The target is a HIT domain-containing protein from Actinomycetes: MTEQDERSVFTRIIAGEIPADVVYDGERLIAFKDIAPQAPVHLLVVPKTEQYRDVVELAAGDPGLLAELVATAKSLAAVYADGDFRLIFNTGANAGQTVFHVHAHVLGTPAGGLEEGSLAKK

The starting binder is a nanobody, numbered sequentially rather than by an antibody scheme: QLQLVESGGGLVQAGGSMRLSCAASGFSKTDVIGWHRQAPGKQRELVAKIIGLGTYYDDSVKGRFTISRDNTKNTVYLQMNSLKVEDTAVYYCAAFRPGPGPPEEYWGQGTQVTVSS

Modelled complex:
Amino acid sequence: MTEQDERSVFTRIIAGEIPADVVYDGERLIAFKDIAPQAPVHLLVVPKTEQYRDVVELAAGDPGLLAELVATAKSLAAVYADGDFRLIFNTGANAGQTVFHVHAHVLGTPAGGLEEGSLAKK
Amino acid sequence: QLQLVESGGGLVQAGGSMRLSCAASGFSKTDVIGWHRQAPGKQRELVAKIIGLGTYYDDSVKGRFTISRDNTKNTVYLQMNSLKVEDTAVYYCAAFRPGPGPPEEYWGQGTQVTVSS
């Protein structure tokens, strides 16, 4: 039987084993700053469960949690940016997904709008 | 209990300086705390806020105002330099808590700042 070492990096962050700049810690979701930001505000919003590998699985398996994720992303954009944001889910390795634990990128700015190139990042 | 209590306001001459304090008890590091102001006849507007490890300033005060936090005293400060008559307003300390919905908002009572020419 395999043990805990098969957990995603996000689960290890949730468990406090890997440090992160946490900006929201709720019952079912966590959010933290991306370590390689692609915009002045770049957050990750992550379901605490590992059950869903991507947004397609999340939408099918727990649409209420997806709705909560979207609402939390807006709330974070209102607090950390100017209220406007891009919400990005990468689905599949060829779309740049590297961690198969569903997560959303929230990109925004405190002011001045997002640069066009922010859409091209993973 | 969650509390925000402002102090330090008053009358100051243009070009002068003033420091506001906000005693902020019961708030966590994921709460965003900052200063807003409301001039007579205007809407309340953001002045400055502490965002995680960083800060944000409205363009009208950038370079003149500095927000800081003393975690040992649970106090957020607004240092206001080179004050202008246009800075006259009631200054509010506010905290915003993100969540799955509109952020929860917490407001202090406000402190009057009057800049005379």
């Amino acid at each position: 039987m395999t043990e805990q070492d098969e957990r995603s990096v996000f689960t290890r962050i949730i468990a406090g084993e890997i440090p992160a700049d946490v900006v929201y810690d709720g019952e079912r979701l966590i959010a933290f700053k991306d370590i390689a930001p692609q915009a002045p505000v770049h957050l990750l919003v992550v379901p605490k469960t590992e059950q869903y590998r991507d947004v397609v699985e999340l939408a099918a398996g727990d649409p209420g949690l997806l709705a909560e994720l979207v609402a939390t992303a807006k709330s974070l954009a209102a607090v950390y940016a100017d209220g406007d944001f891009r919400l990005i889910f990468n689905t599949g390795a060829n779309a740049g997904q590297t961690v198969f634990h569903v997560h959303a990128h929230v990109l925004g700015t405190p002011a001045g709008g997002l640069e066009e190139g922010s859409l091209a990042k993973k | 209990q969650l509390q925000l209590v402002e102090s330090g306001g008053g009358l100051v001459q243009a070009g002068g300086s003033m420091r506001l304090s906000c005693a902020a008890s019961g708030f966590s590091k994921t709460d965003v705390i900052g200063w807003h102001r409301q001039a007579p006849g205007k809407q309340r507007e953001l002045v400055a806020k502490i965002i995680g490890l960083g800060t944000y300033y409205d363009d009208s005060v950038k370079g003149r105002f500095t927000i800081s936090r003393d975690n040992t005293k649970n106090t957020v400060y607004l240092q206001m330099n080179s004050l202008k008559v246009e800075d006259t307003a009631v200054y509010y300390c506010a905290a915003f808590r993100p969540g799955p919905g509109p952020p929860e908002e917490y407001w202090g009572q406000g402190t009057q700042v009057t800049v005379s020419s």

The target site combines a helical face, from Glu68 to Tyr80, with loop and strand residues Ala20 to Asp25 and Lys33. Leu76, Val79 and Tyr80 give it a hydrophobic patch. All structures and effects here come from computational prediction, not measurement.

Each step mutates the binder's parent sequence, the best design so far, and only improvements are carried forward. Mutated residues are always the binder's, and their contact partners the target's.

Pro98 in CDR3 rests against Leu76 and Val79. Say we engineer P98I into the binder: gain, loss, or no real change in binding?

Result: A predicted gain, and P98I is kept. Ile98 retains both contacts and adds Tyr24 and Ser75, probably because its branched side chain fills the hydrophobic patch better. The backbone of binder Leu53 also gains a hydrogen bond to Asp21.

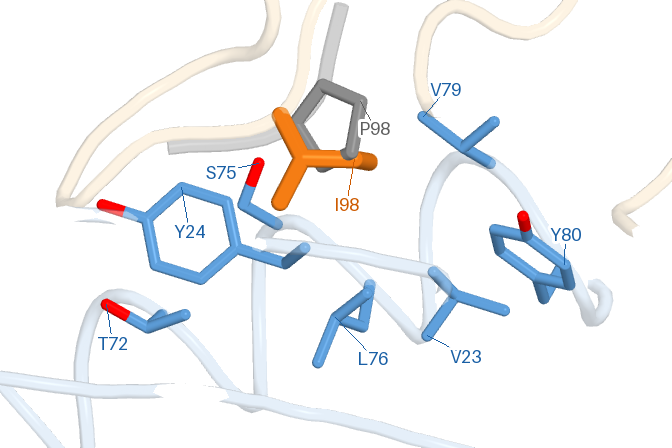
P98I near Tyr24, Ser75, Leu76 and Val79, with the old side chain gray, the new one orange and target residues blue. Dashes in these pictures mark polar contacts in a single prediction; the discussion ignores those that don't recur across predictions.

In CDR2, Ile51 touches Tyr80 and Leu53 touches Asp21. Their backbones hydrogen-bond to Lys33 and Asp21 respectively, and that of CDR3's Gly99 to Ser75. How would I51A+L53N+G99R change the interaction?

Result: It is predicted to strengthen it, and all three join the parent sequence. Their contacts persist, while binder Gly101 gains a backbone-to-backbone hydrogen bond with Ala71. Replacing flexible Gly99 may steady CDR3, but no single mutation can take the credit.

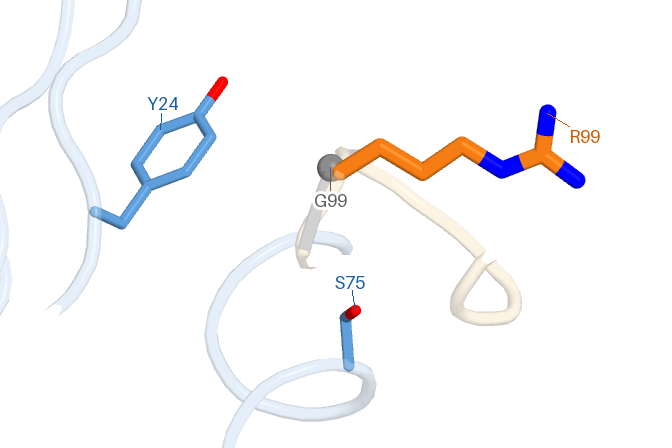
G99R beside target Tyr24 and Ser75.

Asn53 contacts Asp21, CDR2's Tyr56 has no consistent partner, and Ile98 lies against Tyr24, Ser75, Leu76 and Val79. What is the expected binding outcome of N53I+Y56L+I98Y?

Result: Greatly diminished binding is expected, with no reliable placement of the binder. Tyrosine may be too bulky at 98, although the CDR2 mutations could contribute.

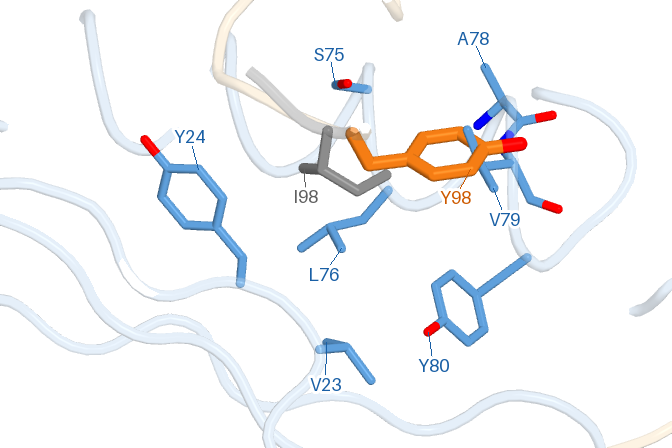
I98Y laid onto the parent's pose, near target Tyr24, Leu76 and Val79.

Asn53 and Arg99 bond through their backbones to Asp21 and Ser75, while Pro100 leans on Glu68. Say we introduce N53G+R99G+P100V: gain, loss, or no real change?

Result: A large predicted loss, leaving no trustworthy bound structure. Adding two glycines and removing a proline may make the loops too flexible.

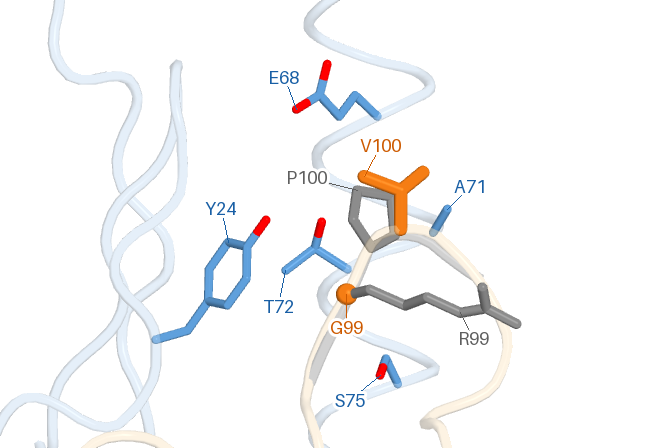
R99G+P100V near target Glu68, Ala71 and Ser75.

Ile98 covers the hydrophobic patch, and the Gly101 backbone bonds to Ala71 and Ser75. How would I98S+G101A change the interaction?

Result: It would weaken it sharply in the model, which cannot place the binder with confidence. Small, polar serine probably gives up nonpolar packing, and alanine may crowd the helix.

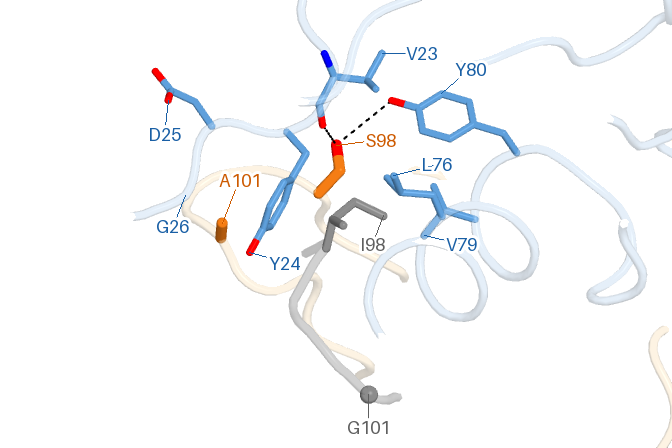
I98S+G101A with target Tyr24, Leu76 and Val79.

Ile98 reaches from Tyr24 to Val79, while Pro100 meets the helix at Glu68. What should we expect from I98W+P100F?

Result: Much weaker predicted binding, with an uncertain pose. Both replacements are hydrophobic, but their aromatic rings may need more room than this surface offers.

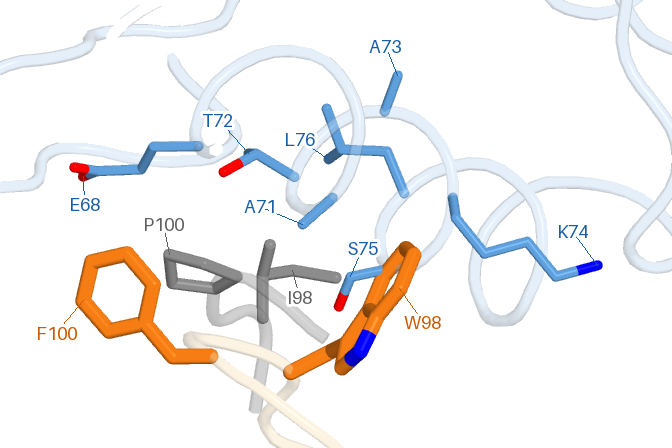
I98W+P100F laid onto the parent's pose, along target Glu68 to Leu76.

Gly54 in CDR2 only grazes Lys33. Say we make G54A: does binding rise, fall, or hold?

Result: It is predicted to fall. Ala54 still grazes Lys33, but the binder shifts position. That contact explains little; perhaps the loop needs a backbone shape that glycine adopts more easily.

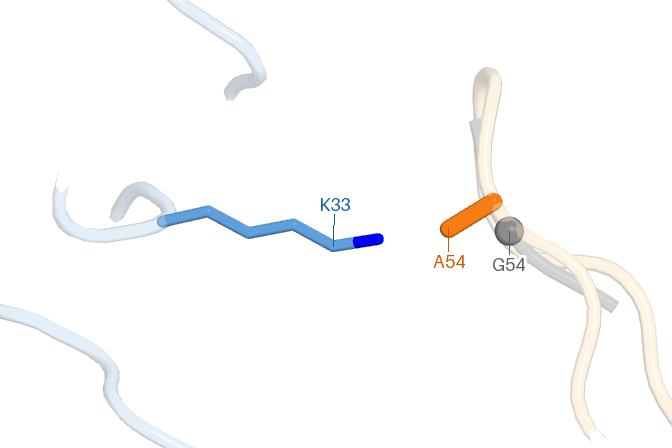
G54A beside target Lys33.

The backbone of Gly52 in CDR2 hydrogen-bonds to Tyr80, and that of Gly101 to Ala71 and Ser75. How would G52W+G101L affect the interaction?

Result: It is predicted to weaken greatly, and no dependable pose emerges. Glycine lets a backbone approach closely, so a large side chain at either position could push the partners apart.

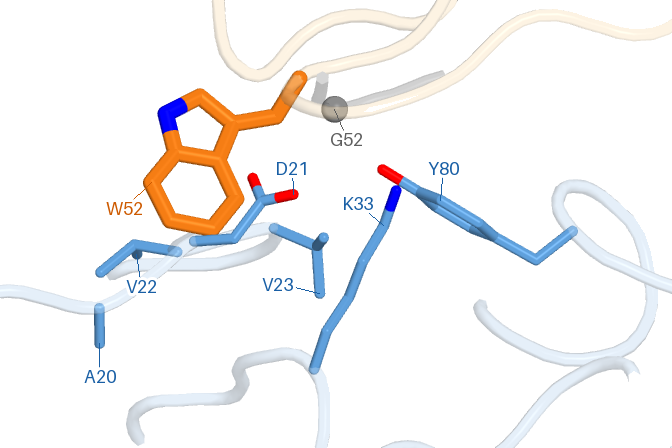
G52W laid onto the parent's pose, near target Asp21, Lys33 and Tyr80.

Ile98 contacts Tyr24, Ser75, Leu76 and Val79. What is the expected outcome of I98L, which swaps it for its isomer?

Result: Greatly diminished predicted binding. Leu98 touches the same residues, so the contacts alone do not explain the drop. Leucine branches farther from the backbone, which suggests that shape matters here beyond size and hydrophobicity.

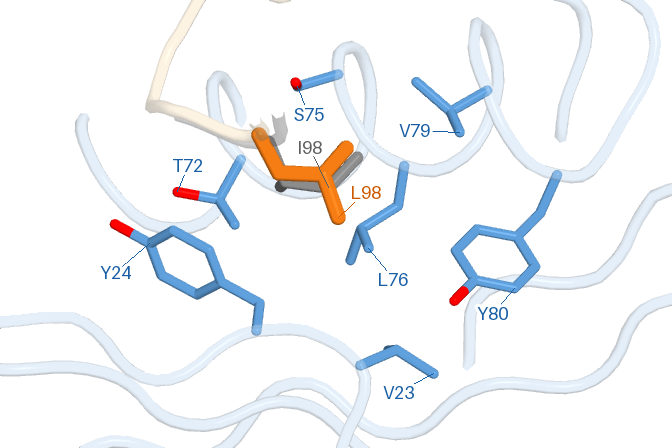
I98L among target Tyr24, Ser75, Leu76 and Val79.

Gly52 bonds to Tyr80, and Pro103 in CDR3 sits against Ala78 and Val79. Say we build G52K+P103T: gain, loss, or no real change?

Result: A large computed loss, with no convincing bound arrangement. Lysine may crowd the approach to Tyr80, or threonine may sacrifice proline's packing and rigidity.

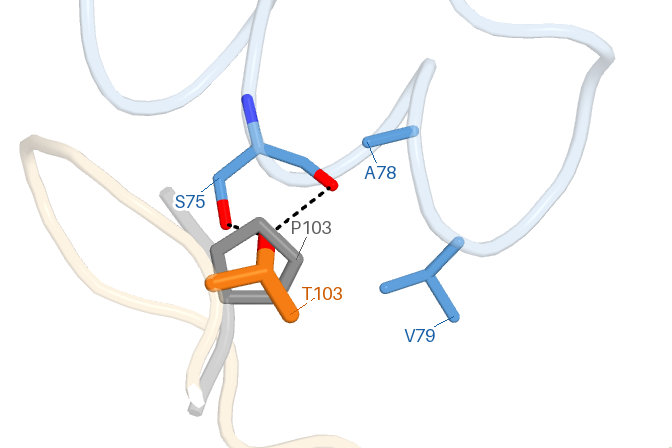
P103T near target Ser75, Ala78 and Val79.

Arg99 reaches Ser75 through its backbone, and Pro100 touches Glu68. How would R99K+P100L change the interaction?

Result: It would weaken it severely, according to the prediction, and the binder's position becomes uncertain. Lysine preserves the positive charge, which casts suspicion on losing proline, but the two effects are not separated.

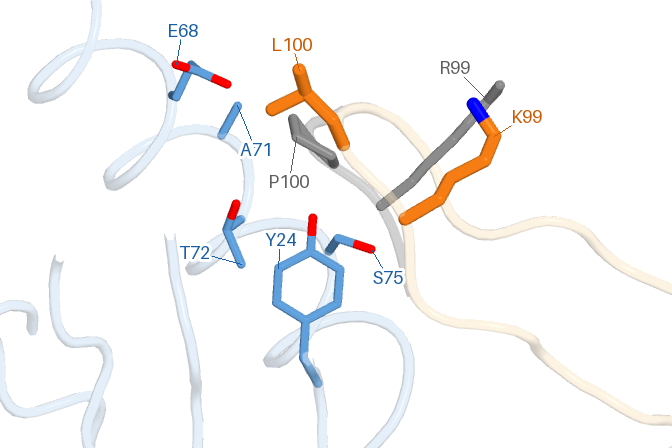
R99K+P100L near target Glu68, Ala71 and Ser75.

Ile98 occupies the hydrophobic patch while Gly101 bonds to Ala71 and Ser75. What binding outcome do we expect from I98V+G101S?

Result: Much poorer modelled binding. Val98 keeps the same partners, but Ser101 loses the hydrogen bonds and merely brushes Ala71 and Ser75. The binder shifts, and its Pro103 leaves Ala78. A side chain at 101 may disturb the loop's fit, though the smaller valine could also matter.

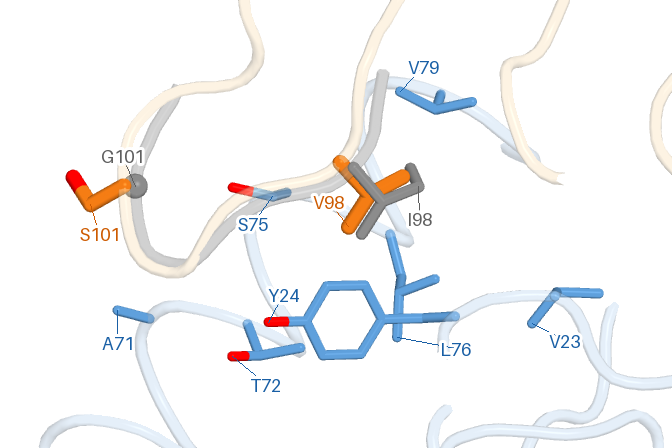
I98V+G101S with target Tyr24, Ala71, Ser75 and Val79.

Ala51 touches Tyr80 and bonds through its backbone to Lys33, and Pro100 rests on Glu68. Say we try A51Y+P100A: gain, loss, or neither?

Result: A predicted loss. Those contacts survive and Tyr51 adds packing against Lys33, but binder Gly101 loses its bond to Ala71. Proline may help align the neighboring backbone, although tyrosine's part is unresolved.

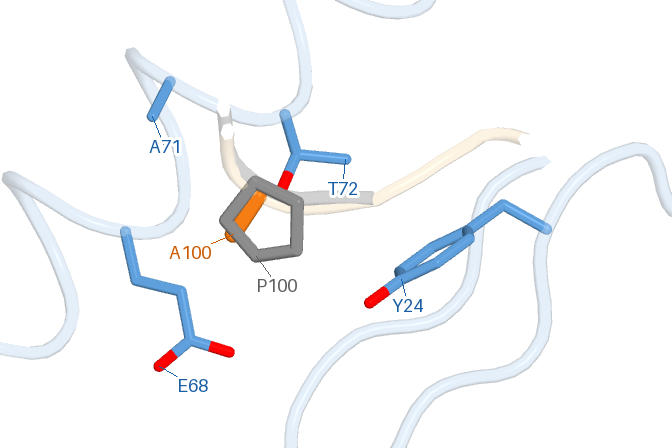
P100A near target Glu68, Ala71 and Thr72.

Ile98 meets Tyr24 and Ser75 as well as Leu76 and Val79. How would I98P, restoring the starting residue, change the interaction?

Result: The prediction is that it would probably weaken it. Pro98 keeps only Leu76 and Val79, and the pose moves, consistent with isoleucine fitting this patch better.

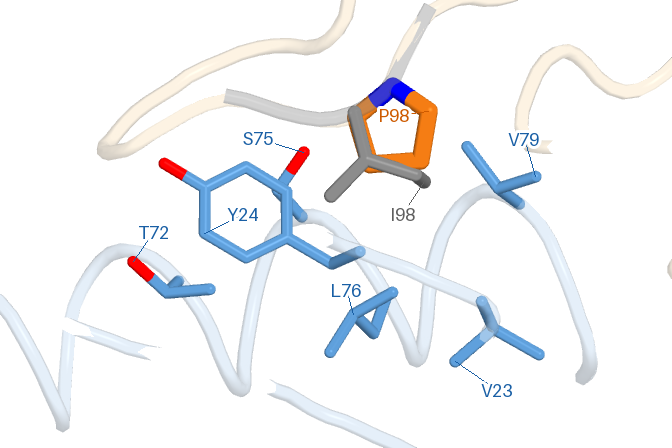
I98P beside target Tyr24, Ser75, Leu76 and Val79.

Ser28 in CDR1 makes no lasting target contact, and Pro102 in CDR3 just brushes Ser75. What is the expected binding outcome of S28R+P102E?

Result: Improved predicted binding, so both enter the parent sequence. Arg28 still lacks a steady partner, and Glu102 only brushes Ser75. Binder Lys49 loses its hydrogen bond to the Val79 backbone, and Gly101 its bond to Ser75. The contacts do not explain this gain.

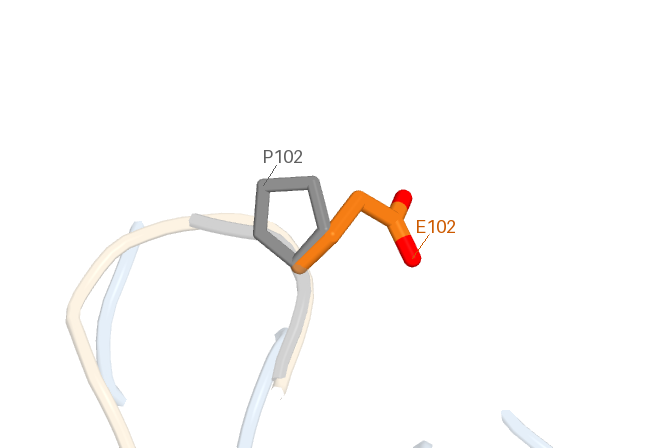
P102E, with no target residue close enough to draw.

Gly52 bonds to Tyr80, Ile98 fills the hydrophobic patch, and Pro100 now touches both Glu68 and Ala71. Say we engineer G52R+I98R+P100I: gain, loss, or no real change?

Result: A large predicted loss, without a credible pose. Burying arginine's charge at 98 is probably costly, and the other mutations may distort their loops.

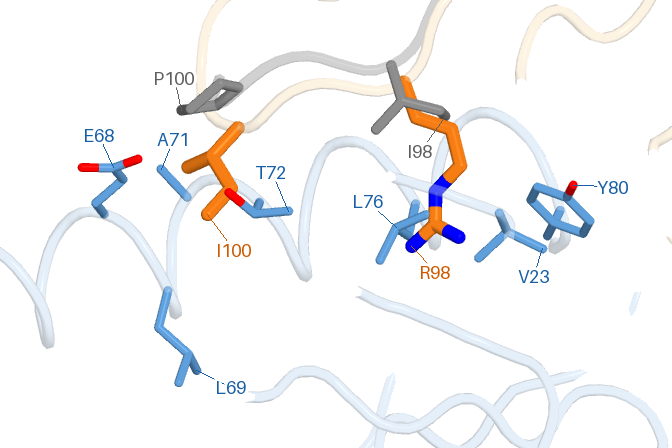
I98R+P100I laid onto the parent's pose, near target Glu68, Ala71 and Leu76.

Phe96 in CDR3 lies against Val79, and Gly101 shares a backbone-to-backbone bond with Ala71. How would F96R+G101S change the interaction?

Result: It is predicted to weaken it greatly. Arg96 still touches Val79 and bonds to the Ala78 backbone, Ser101 keeps the Ala71 bond, and binder Lys49 regains its bond to Val79. However, binder Thr30 loses contact with Tyr24, and Ala51 and Gly52 lose their bonds to Lys33 and Tyr80. The new bonds apparently fail to offset the disruption in CDR1 and CDR2.

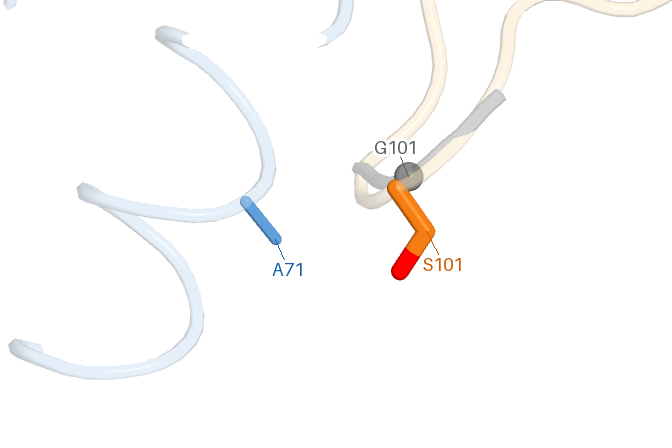
G101S beside target Ala71.

The best design carries S28R+I51A+L53N+P98I+G99R+P102E and is predicted to bind far better than the start, with a confidently modelled interface: QLQLVESGGGLVQAGGSMRLSCAASGFRKTDVIGWHRQAPGKQRELVAKIAGNGTYYDDSVKGRFTISRDNTKNTVYLQMNSLKVEDTAVYYCAAFRIRPGEPEEYWGQGTQVTVSS

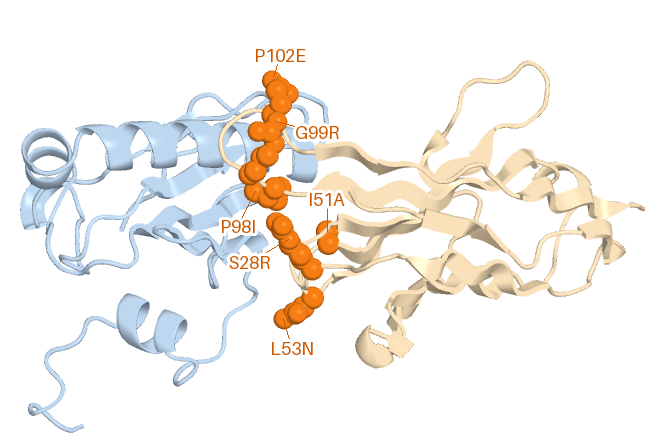
The final complex, with the target pale blue, the binder pale orange and side chains that differ from the start as orange spheres.

So what does this target want from a binder? The predictions favor closely fitted nonpolar side chains around target Leu76, Val79 and Tyr80, supplied by binder Val32, Ala51, Phe96, Ile98 and Pro103, while Thr30 covers Val22 to Tyr24. The clearest preference is for isoleucine at 98, where even leucine fares much worse.

They also favor loops that offer their backbones for hydrogen bonding: binder Ala51 to Lys33, Gly52 to Tyr80, Asn53 to Asp21, Arg99 to Ser75 and Gly101 to Ala71. Glycine is preferred over alanine at 54. Keeping glycine at 52 and 101 and proline at 100 and 103 also looks best, though that evidence comes from combined mutations. Charged residues are favored as a pair at the peripheral positions 28 and 102. The combinations to avoid, by these predictions, put aromatic, polar or charged residues at 98, arginine at 96, or bulk at 52, 100 or 101.